User: The target is a YbaB/EbfC family nucleoid-associated protein from Clostridia: MSIPETQSMAQVFINKLLKKLDKQLEGKQVEGSSGNGAVRIVISGQFRVLGVKISPRLGRDNEQLERLVAAAVDDALLKGNELLRSEAQKLLGS

The starting minibinder is: SSAELDRFYEAVFDEVERRVASSSNPREQLKLYEVFLVYFALVIRSAASSSSGDDDDASELLSSLRRIYRRLESRAMRLERSLARSRLARRQ

Folding the sequences together gives this model.
Amino acid sequence: MSIPETQSMAQVFINKLLKKLDKQLEGKQVEGSSGNGAVRIVISGQFRVLGVKISPRLGRDNEQLERLVAAAVDDALLKGNELLRSEAQKLLGS
Amino acid sequence: SSAELDRFYEAVFDEVERRVASSSNPREQLKLYEVFLVYFALVIRSAASSSSGDDDDASELLSSLRRIYRRLESRAMRLERSLARSRLARRQ
């Protein structure tokens, strides 16, 4: 099998893999937060946003809110990565 | 054959590395590694459950898959530690 054919088959294989992964992660979610819970964001195992909650205790400082939302998103994405690692470990029985 | 499967999975590993390297965002890089770790775990589990343990070709395939998984896991763990250090520094 030629190098271009092998590379093409590997790309097809990876794309098919990504579709099957959606089923493995179905129904799983994580919550990211910032500002001691002032902003909370829930994302699915497919990294889709399921909900956002912002505490009414936050004032009208848009720059503070923007920073807290960015931090909560960052935390949610990091926890999503942790969920993926945990799923792989469960599949291998660790 | 076993040699053909080894070359294919080496190409798959190379493609994973290329996709990771094309991103400058460490969190996206980690996500890519974690996605592929789940995939290789699925393939390993499927291959292990269909083998009786006395098939030399199947045993070599499982060896190759587990080796790739551990290489990816090692890279993901190093990157994860680096991100955790940076995250703690920002929160302090």

What does the site look like?

Advisor: It is mostly helical. Hydrophobic target residues such as Phe13, Ile14, Leu17, Leu21 and Leu92 lie alongside polar ones such as Asp74, Asn81 and Arg85, and all three binder helices make contact. Every structure and outcome here is computed, with no experimental measurement behind it.

User: Comparing each variant with the incumbent, the best design so far, what does V35L+L42K do?

Advisor: The modelled interface improves, and this becomes the incumbent. In binder helix 2, position 35 shifts from target Leu21 to Leu84. Lys42 keeps target Leu91 and trades Gln24 for a salt bridge with Asp22. That charge pairing may help, but the swaps' contributions cannot be separated.

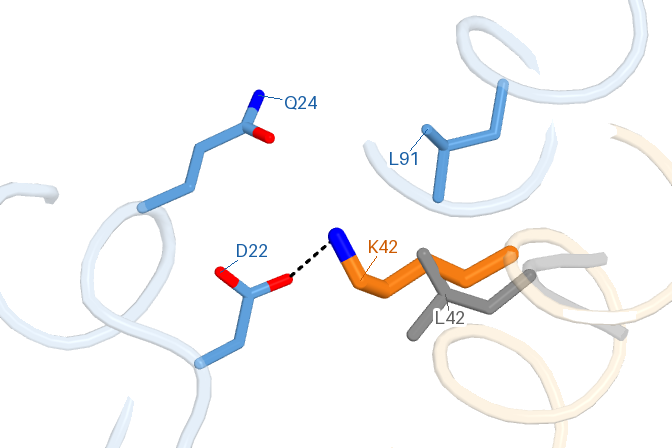
L42K near target Asp22, Gln24 and Leu91, with the old side chain gray, the new one orange and target residues blue. Only one of the repeated predictions is pictured each time, with dashes for its possible hydrogen bonds; some don't hold up in repeat predictions, and the text doesn't count them.

User: What about E34W+V38A?

Advisor: Predicted affinity rises, and both swaps carry forward. Binder Trp34 gives up glutamate's salt bridge with target Arg85 but still lies against that residue and hydrogen-bonds to Asn81. Position 38, now smaller, shifts from target Ala88 to Leu92. Binder Lys31 and Phe36 also gain target Leu18 and Phe13, respectively, suggesting that the helix settles differently.

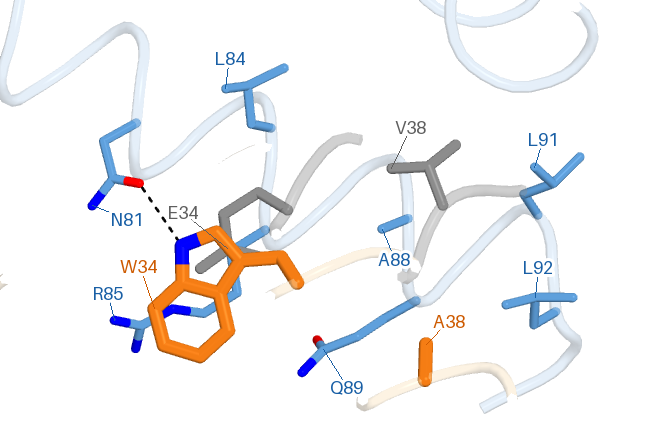
E34W+V38A with target Asn81, Arg85, Ala88 and Leu92.

User: How does F8I fare in helix 1?

Advisor: It ranks about the same, so the incumbent stays. Binder Phe8 rests against target Met9, Ala10 and Phe13, whereas isoleucine only grazes Thr6. Binder Trp34 gains contact with target Asn81 and Leu84, which may offset the loss.

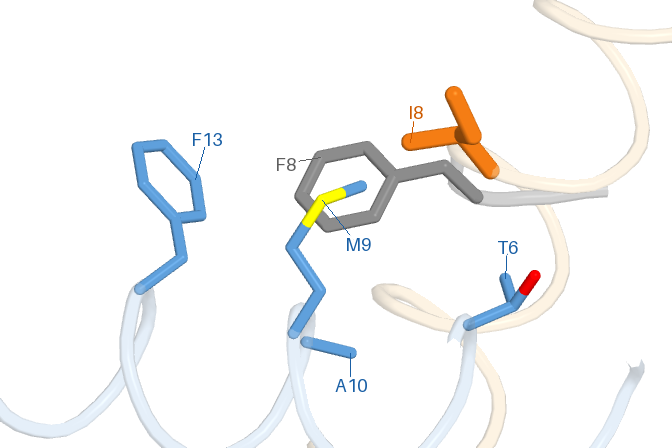
F8I with target Thr6, Met9, Ala10 and Phe13.

User: And W34H?

Advisor: This variant ranks better and takes over as incumbent. Binder His34 keeps the hydrogen bond to target Asn81 and the contact with Arg85. Binder Ala38 gains target Ala88 and Gln89, and binder Tyr39 reaches Leu92. The smaller ring plausibly lets helix 2 sit closer while preserving the polar link.

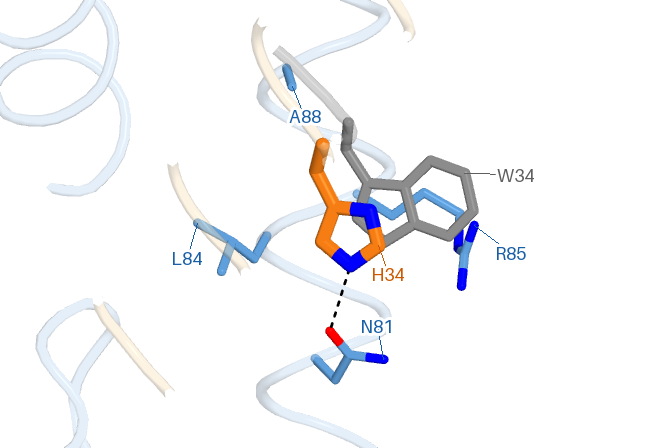
W34H with target Asn81, Leu84, Arg85 and Ala88.

User: What happens with R7M?

Advisor: Predicted affinity is essentially unchanged, and the swap is dropped. Binder Arg7 only brushes target Met1 and Thr6. Methionine finds Ile3, but a hydrophobic contact at the target's N-terminal fringe seems to add little.

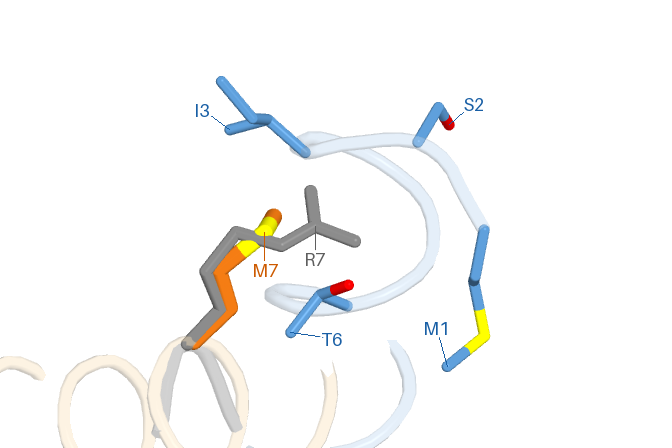
R7M with target Met1, Ser2, Ile3 and Thr6.

User: What does A11R+L35F do?

Advisor: The modelled interface deteriorates sharply. Binder position 11 makes only glancing contact either way. Leu35 sits among target Leu17, Leu18 and Leu21, while phenylalanine leaves Leu18 and extends to Ala88, Leu91 and Leu92. The hydrogen bond from binder His34 to target Asn81 disappears. The ring may displace helix 2, though Arg11 could share the blame.

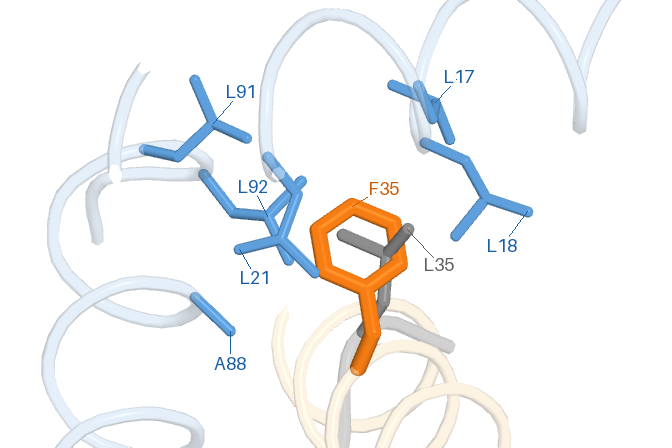
L35F with target Leu17, Leu18, Leu21, Ala88, Leu91 and Leu92.

User: How about F8L?

Advisor: It ranks far worse. Binder Phe8 lies against target Met9, Ala10 and Phe13, but with leucine no reliable binding arrangement is predicted, so there are no new contacts to compare. Since isoleucine is tolerated, losing the ring cannot be the whole explanation.

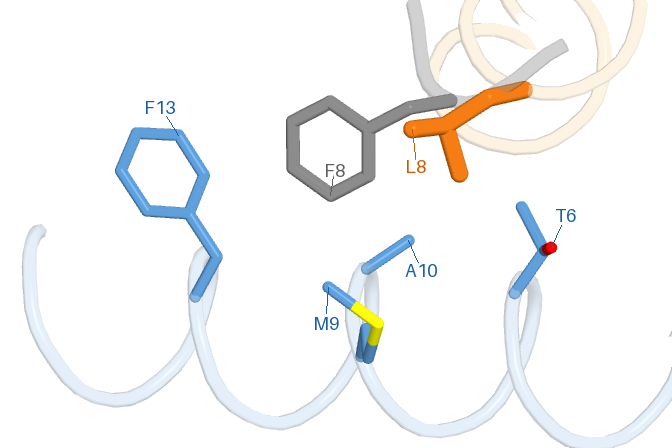
F8L laid onto the earlier design's pose, with target Thr6, Met9, Ala10 and Phe13.

User: And R7Q?

Advisor: The ranking holds level, and the incumbent stays. Binder Gln7 turns arginine's faint contact with target Thr6 into a hydrogen bond. At this edge, such a bond may be worth little more than one to water.

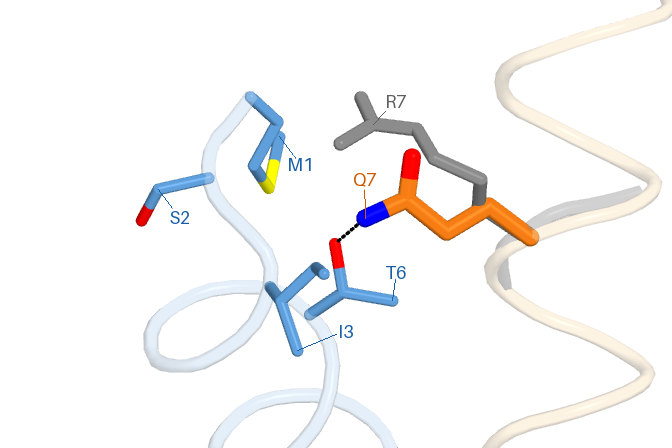
R7Q with target Met1, Ser2, Ile3 and Thr6.

User: What comes of R19T+F36V?

Advisor: This pair is expected to reduce affinity greatly. Binder Arg19 lies along target Ile14 and hydrogen-bonds to Asn15, while binder Phe36 covers Phe13, Ile14 and Leu17. Neither shorter replacement maintains contact, and binder Tyr39 loses target Leu17 and Leu92. Uncovering this hydrophobic patch is the likely cost, though each swap's share is unknown.

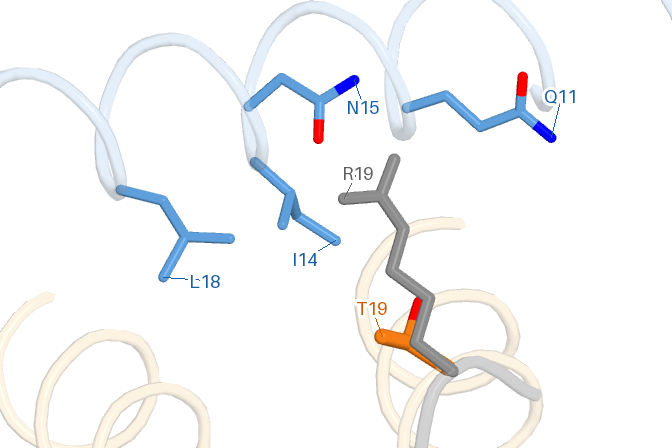
R19T with target Gln11, Ile14, Asn15 and Leu18.

User: What about L35F+A38N?

Advisor: Predicted affinity falls steeply. Binder Phe35 again leaves target Leu18 for Ala88, Leu91 and Leu92, and again the bond from binder His34 to target Asn81 goes. Binder Asn38 only skims the target's Ala88, Gln89 and Leu92, where alanine fits closely. The repeated pattern points toward Phe35 without clearing the larger, polar Asn38.

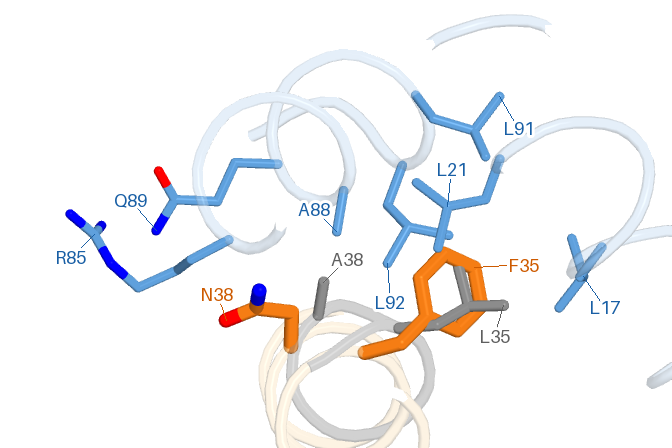
L35F+A38N with target Leu17, Leu21, Ala88, Gln89 and Leu92.

User: How does V12I compare?

Advisor: The modelled interface is about as good as before, so valine stays. Binder Ile12 keeps target Ala10 and Ile14 and adds Phe13. There seems to be room for the extra carbon, but no clear reward.

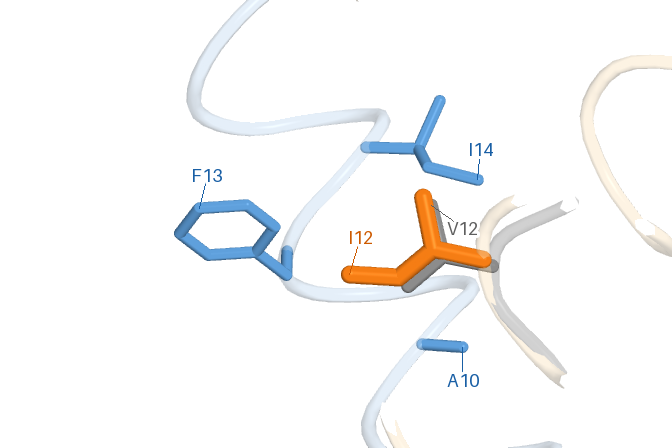
V12I with target Ala10, Phe13 and Ile14.

User: And E4D?

Advisor: It ranks no higher or lower to speak of, and is not kept. Binder Glu4 hardly reaches target Met1, and the shorter aspartate has no lasting contact, so there is probably little to lose.

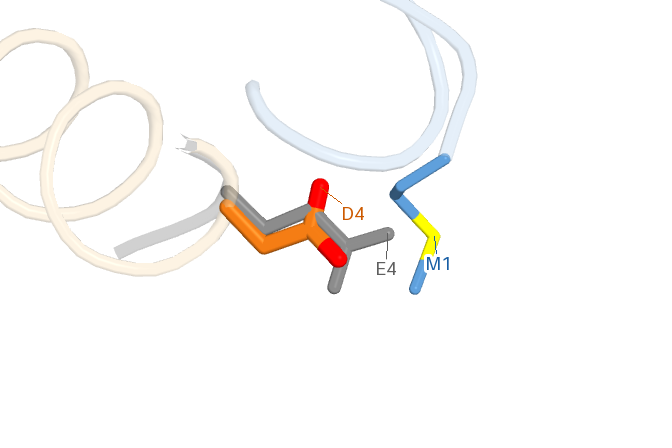
E4D with target Met1.

User: What does K42I do?

Advisor: The variant ranks far lower. In the incumbent, binder Lys42 lies against target Leu92, with its earlier salt bridge no longer seen. Isoleucine meets Ser94 instead, and binder Ala38 and Tyr39 also lose Leu92. A long, flexible side chain may suit the target's C-terminal end better than a stiff, branched one.

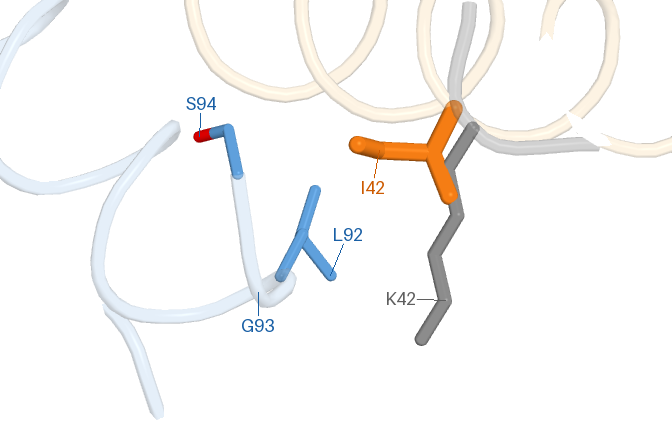
K42I with target Leu92, Gly93 and Ser94.

User: What about R27Y?

Advisor: This swap is expected to enhance affinity, and it joins the incumbent. Near the start of binder helix 2, Arg27 touches target Phe47. Tyrosine keeps that contact and adds Leu77, and an aromatic ring plausibly suits these hydrophobic neighbors better than a charged group. Binder Arg90 also gains a salt bridge with target Asp74.

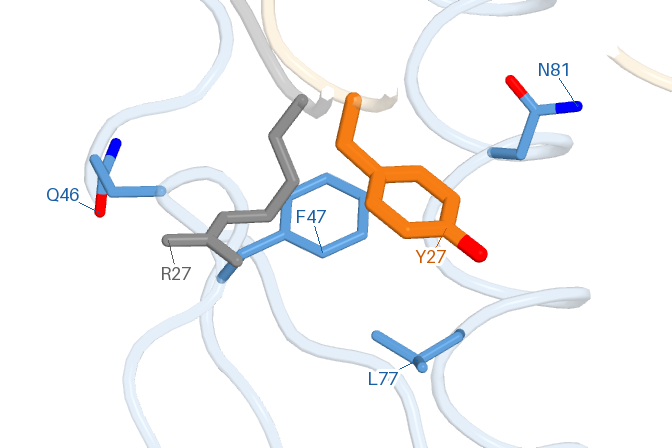
R27Y with target Gln46, Phe47, Leu77 and Asn81.

User: How does L35W+R87N fare?

Advisor: Predicted affinity falls a long way. Binder Trp35 retains leucine's partners, hydrogen-bonds to the backbone of target Leu17, and reaches Lys20, Ala88, Leu91 and Leu92. In binder helix 3, Asn87 keeps target Asp74 but loses Leu78. Crowding at 35 or the shorter reach at 87 could be responsible, and more contacts need not mean a better fit.

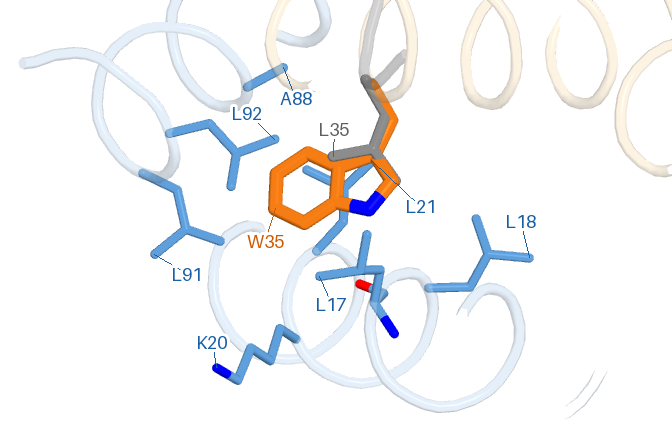
L35W with target Leu17, Leu18, Lys20, Leu21, Ala88, Leu91 and Leu92.

User: And R45E?

Advisor: Predicted affinity hardly moves, leaving the incumbent in place. Binder Arg45 makes only light contact with target Leu92, Gly93 and Ser94, and glutamate makes none that persists. Tolerance of a charge reversal suggests that this position mostly faces solvent.

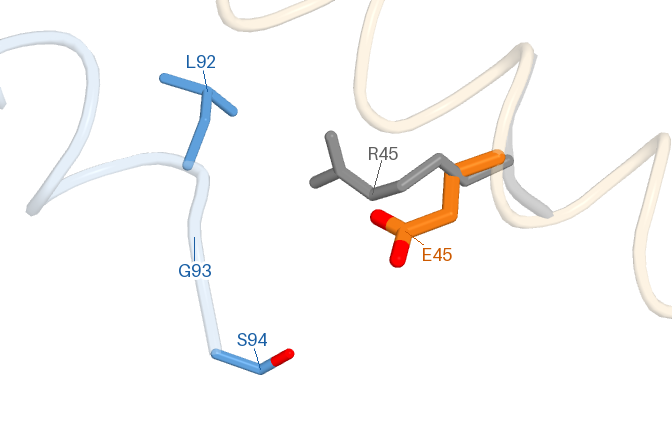
R45E with target Leu92, Gly93 and Ser94.

User: What happens with H34D?

Advisor: The modelled interface deteriorates. Binder Asp34 forms a salt bridge with target Arg85 but gives up histidine's hydrogen bond to Asn81 and its contact with Leu84. Binder Glu80 loses its own bond to target Asn81. The charge pair apparently cannot repay those losses.

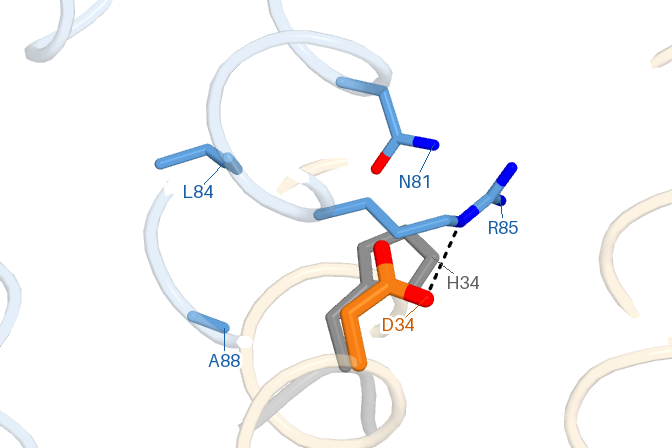
H34D with target Asn81, Leu84, Arg85 and Ala88.

User: And H34D+L35W?

Advisor: Together they rank far below the incumbent. Binder Asp34 again pairs with target Arg85 at the expense of Asn81. Binder Trp35 bonds to the backbone of target Leu17 and spreads toward Leu91 and Leu92, losing Leu18. The drop exceeds that of H34D alone, which suggests that tryptophan's bulk carries its own cost.

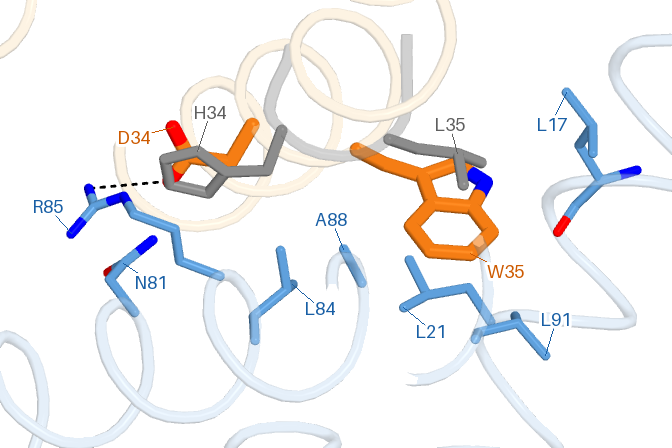
H34D+L35W with target Leu17, Leu21, Asn81, Arg85 and Leu91.

User: What about H34Q+A38P?

Advisor: It ranks worse, so the incumbent stands. Binder Gln34 hydrogen-bonds to both target Asn81 and Arg85, while binder Pro38 keeps Leu92 but loses Ala88. Binder Tyr27, Tyr39 and Lys42 lose target Leu77, Leu17 and Leu92, respectively. Proline lacks the backbone hydrogen that a helix needs and may distort helix 2, but glutamine's own effect is unresolved.

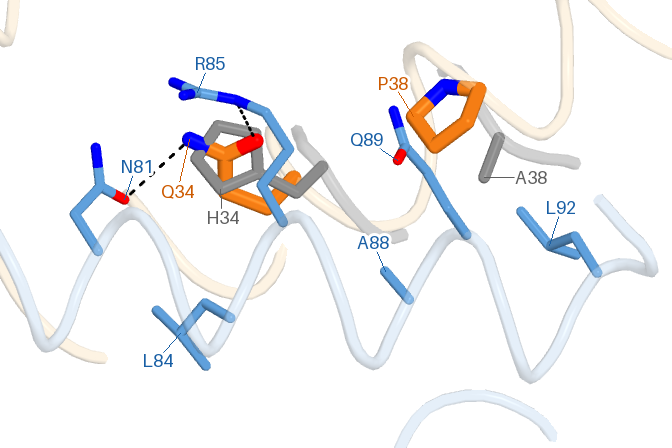
H34Q+A38P with target Asn81, Arg85, Ala88 and Leu92.

User: Which design comes out best overall?

Advisor: The one carrying R27Y+E34H+V35L+V38A+L42K, all in helix 2. It ranks far better than the start, and its interface is predicted with confidence.

Its sequence is: SSAELDRFYEAVFDEVERRVASSSNPYEQLKLYHLFLAYFAKVIRSAASSSSGDDDDASELLSSLRRIYRRLESRAMRLERSLARSRLARRQ

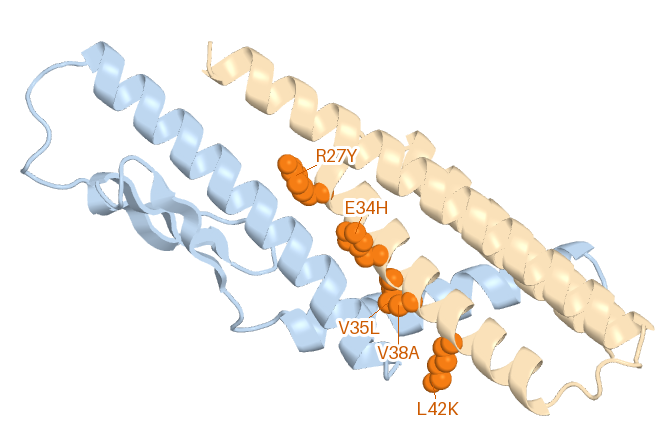
The final complex, with the target pale blue, the binder pale orange and side chains that differ from the start as orange spheres.

User: So what does this target want from a binder?

Advisor: The predictions favor a closely seated helix 2. On the binder, that means an aromatic tyrosine at 27 against target Phe47 and Leu77, and a compact hydrogen-bonding histidine at 34 for Asn81. Position 35 does best with a medium-sized leucine among target Leu17, Leu18 and Leu21. A small alanine at 38 and a flexible lysine at 42 flank target Leu92. The support for Leu35 and Ala38 comes from combined swaps.

Binder Phe8, Phe36 and Tyr39 cover the target's hydrophobic stretch from Met9 to Leu17, while binder Arg19 reaches Ile14 and Asn15. Helix 3 adds salt bridges from binder Glu80 and Arg90 to target Arg85 and Asp74. Binder positions 4, 7, 12 and 45 look tolerant of the swaps tried.

The predictions disfavor leucine at 8, aspartate at 34 and isoleucine at 42. On the evidence of paired swaps, they also argue against large aromatics at 35, asparagine or proline at 38, and shortening 19 and 36 together.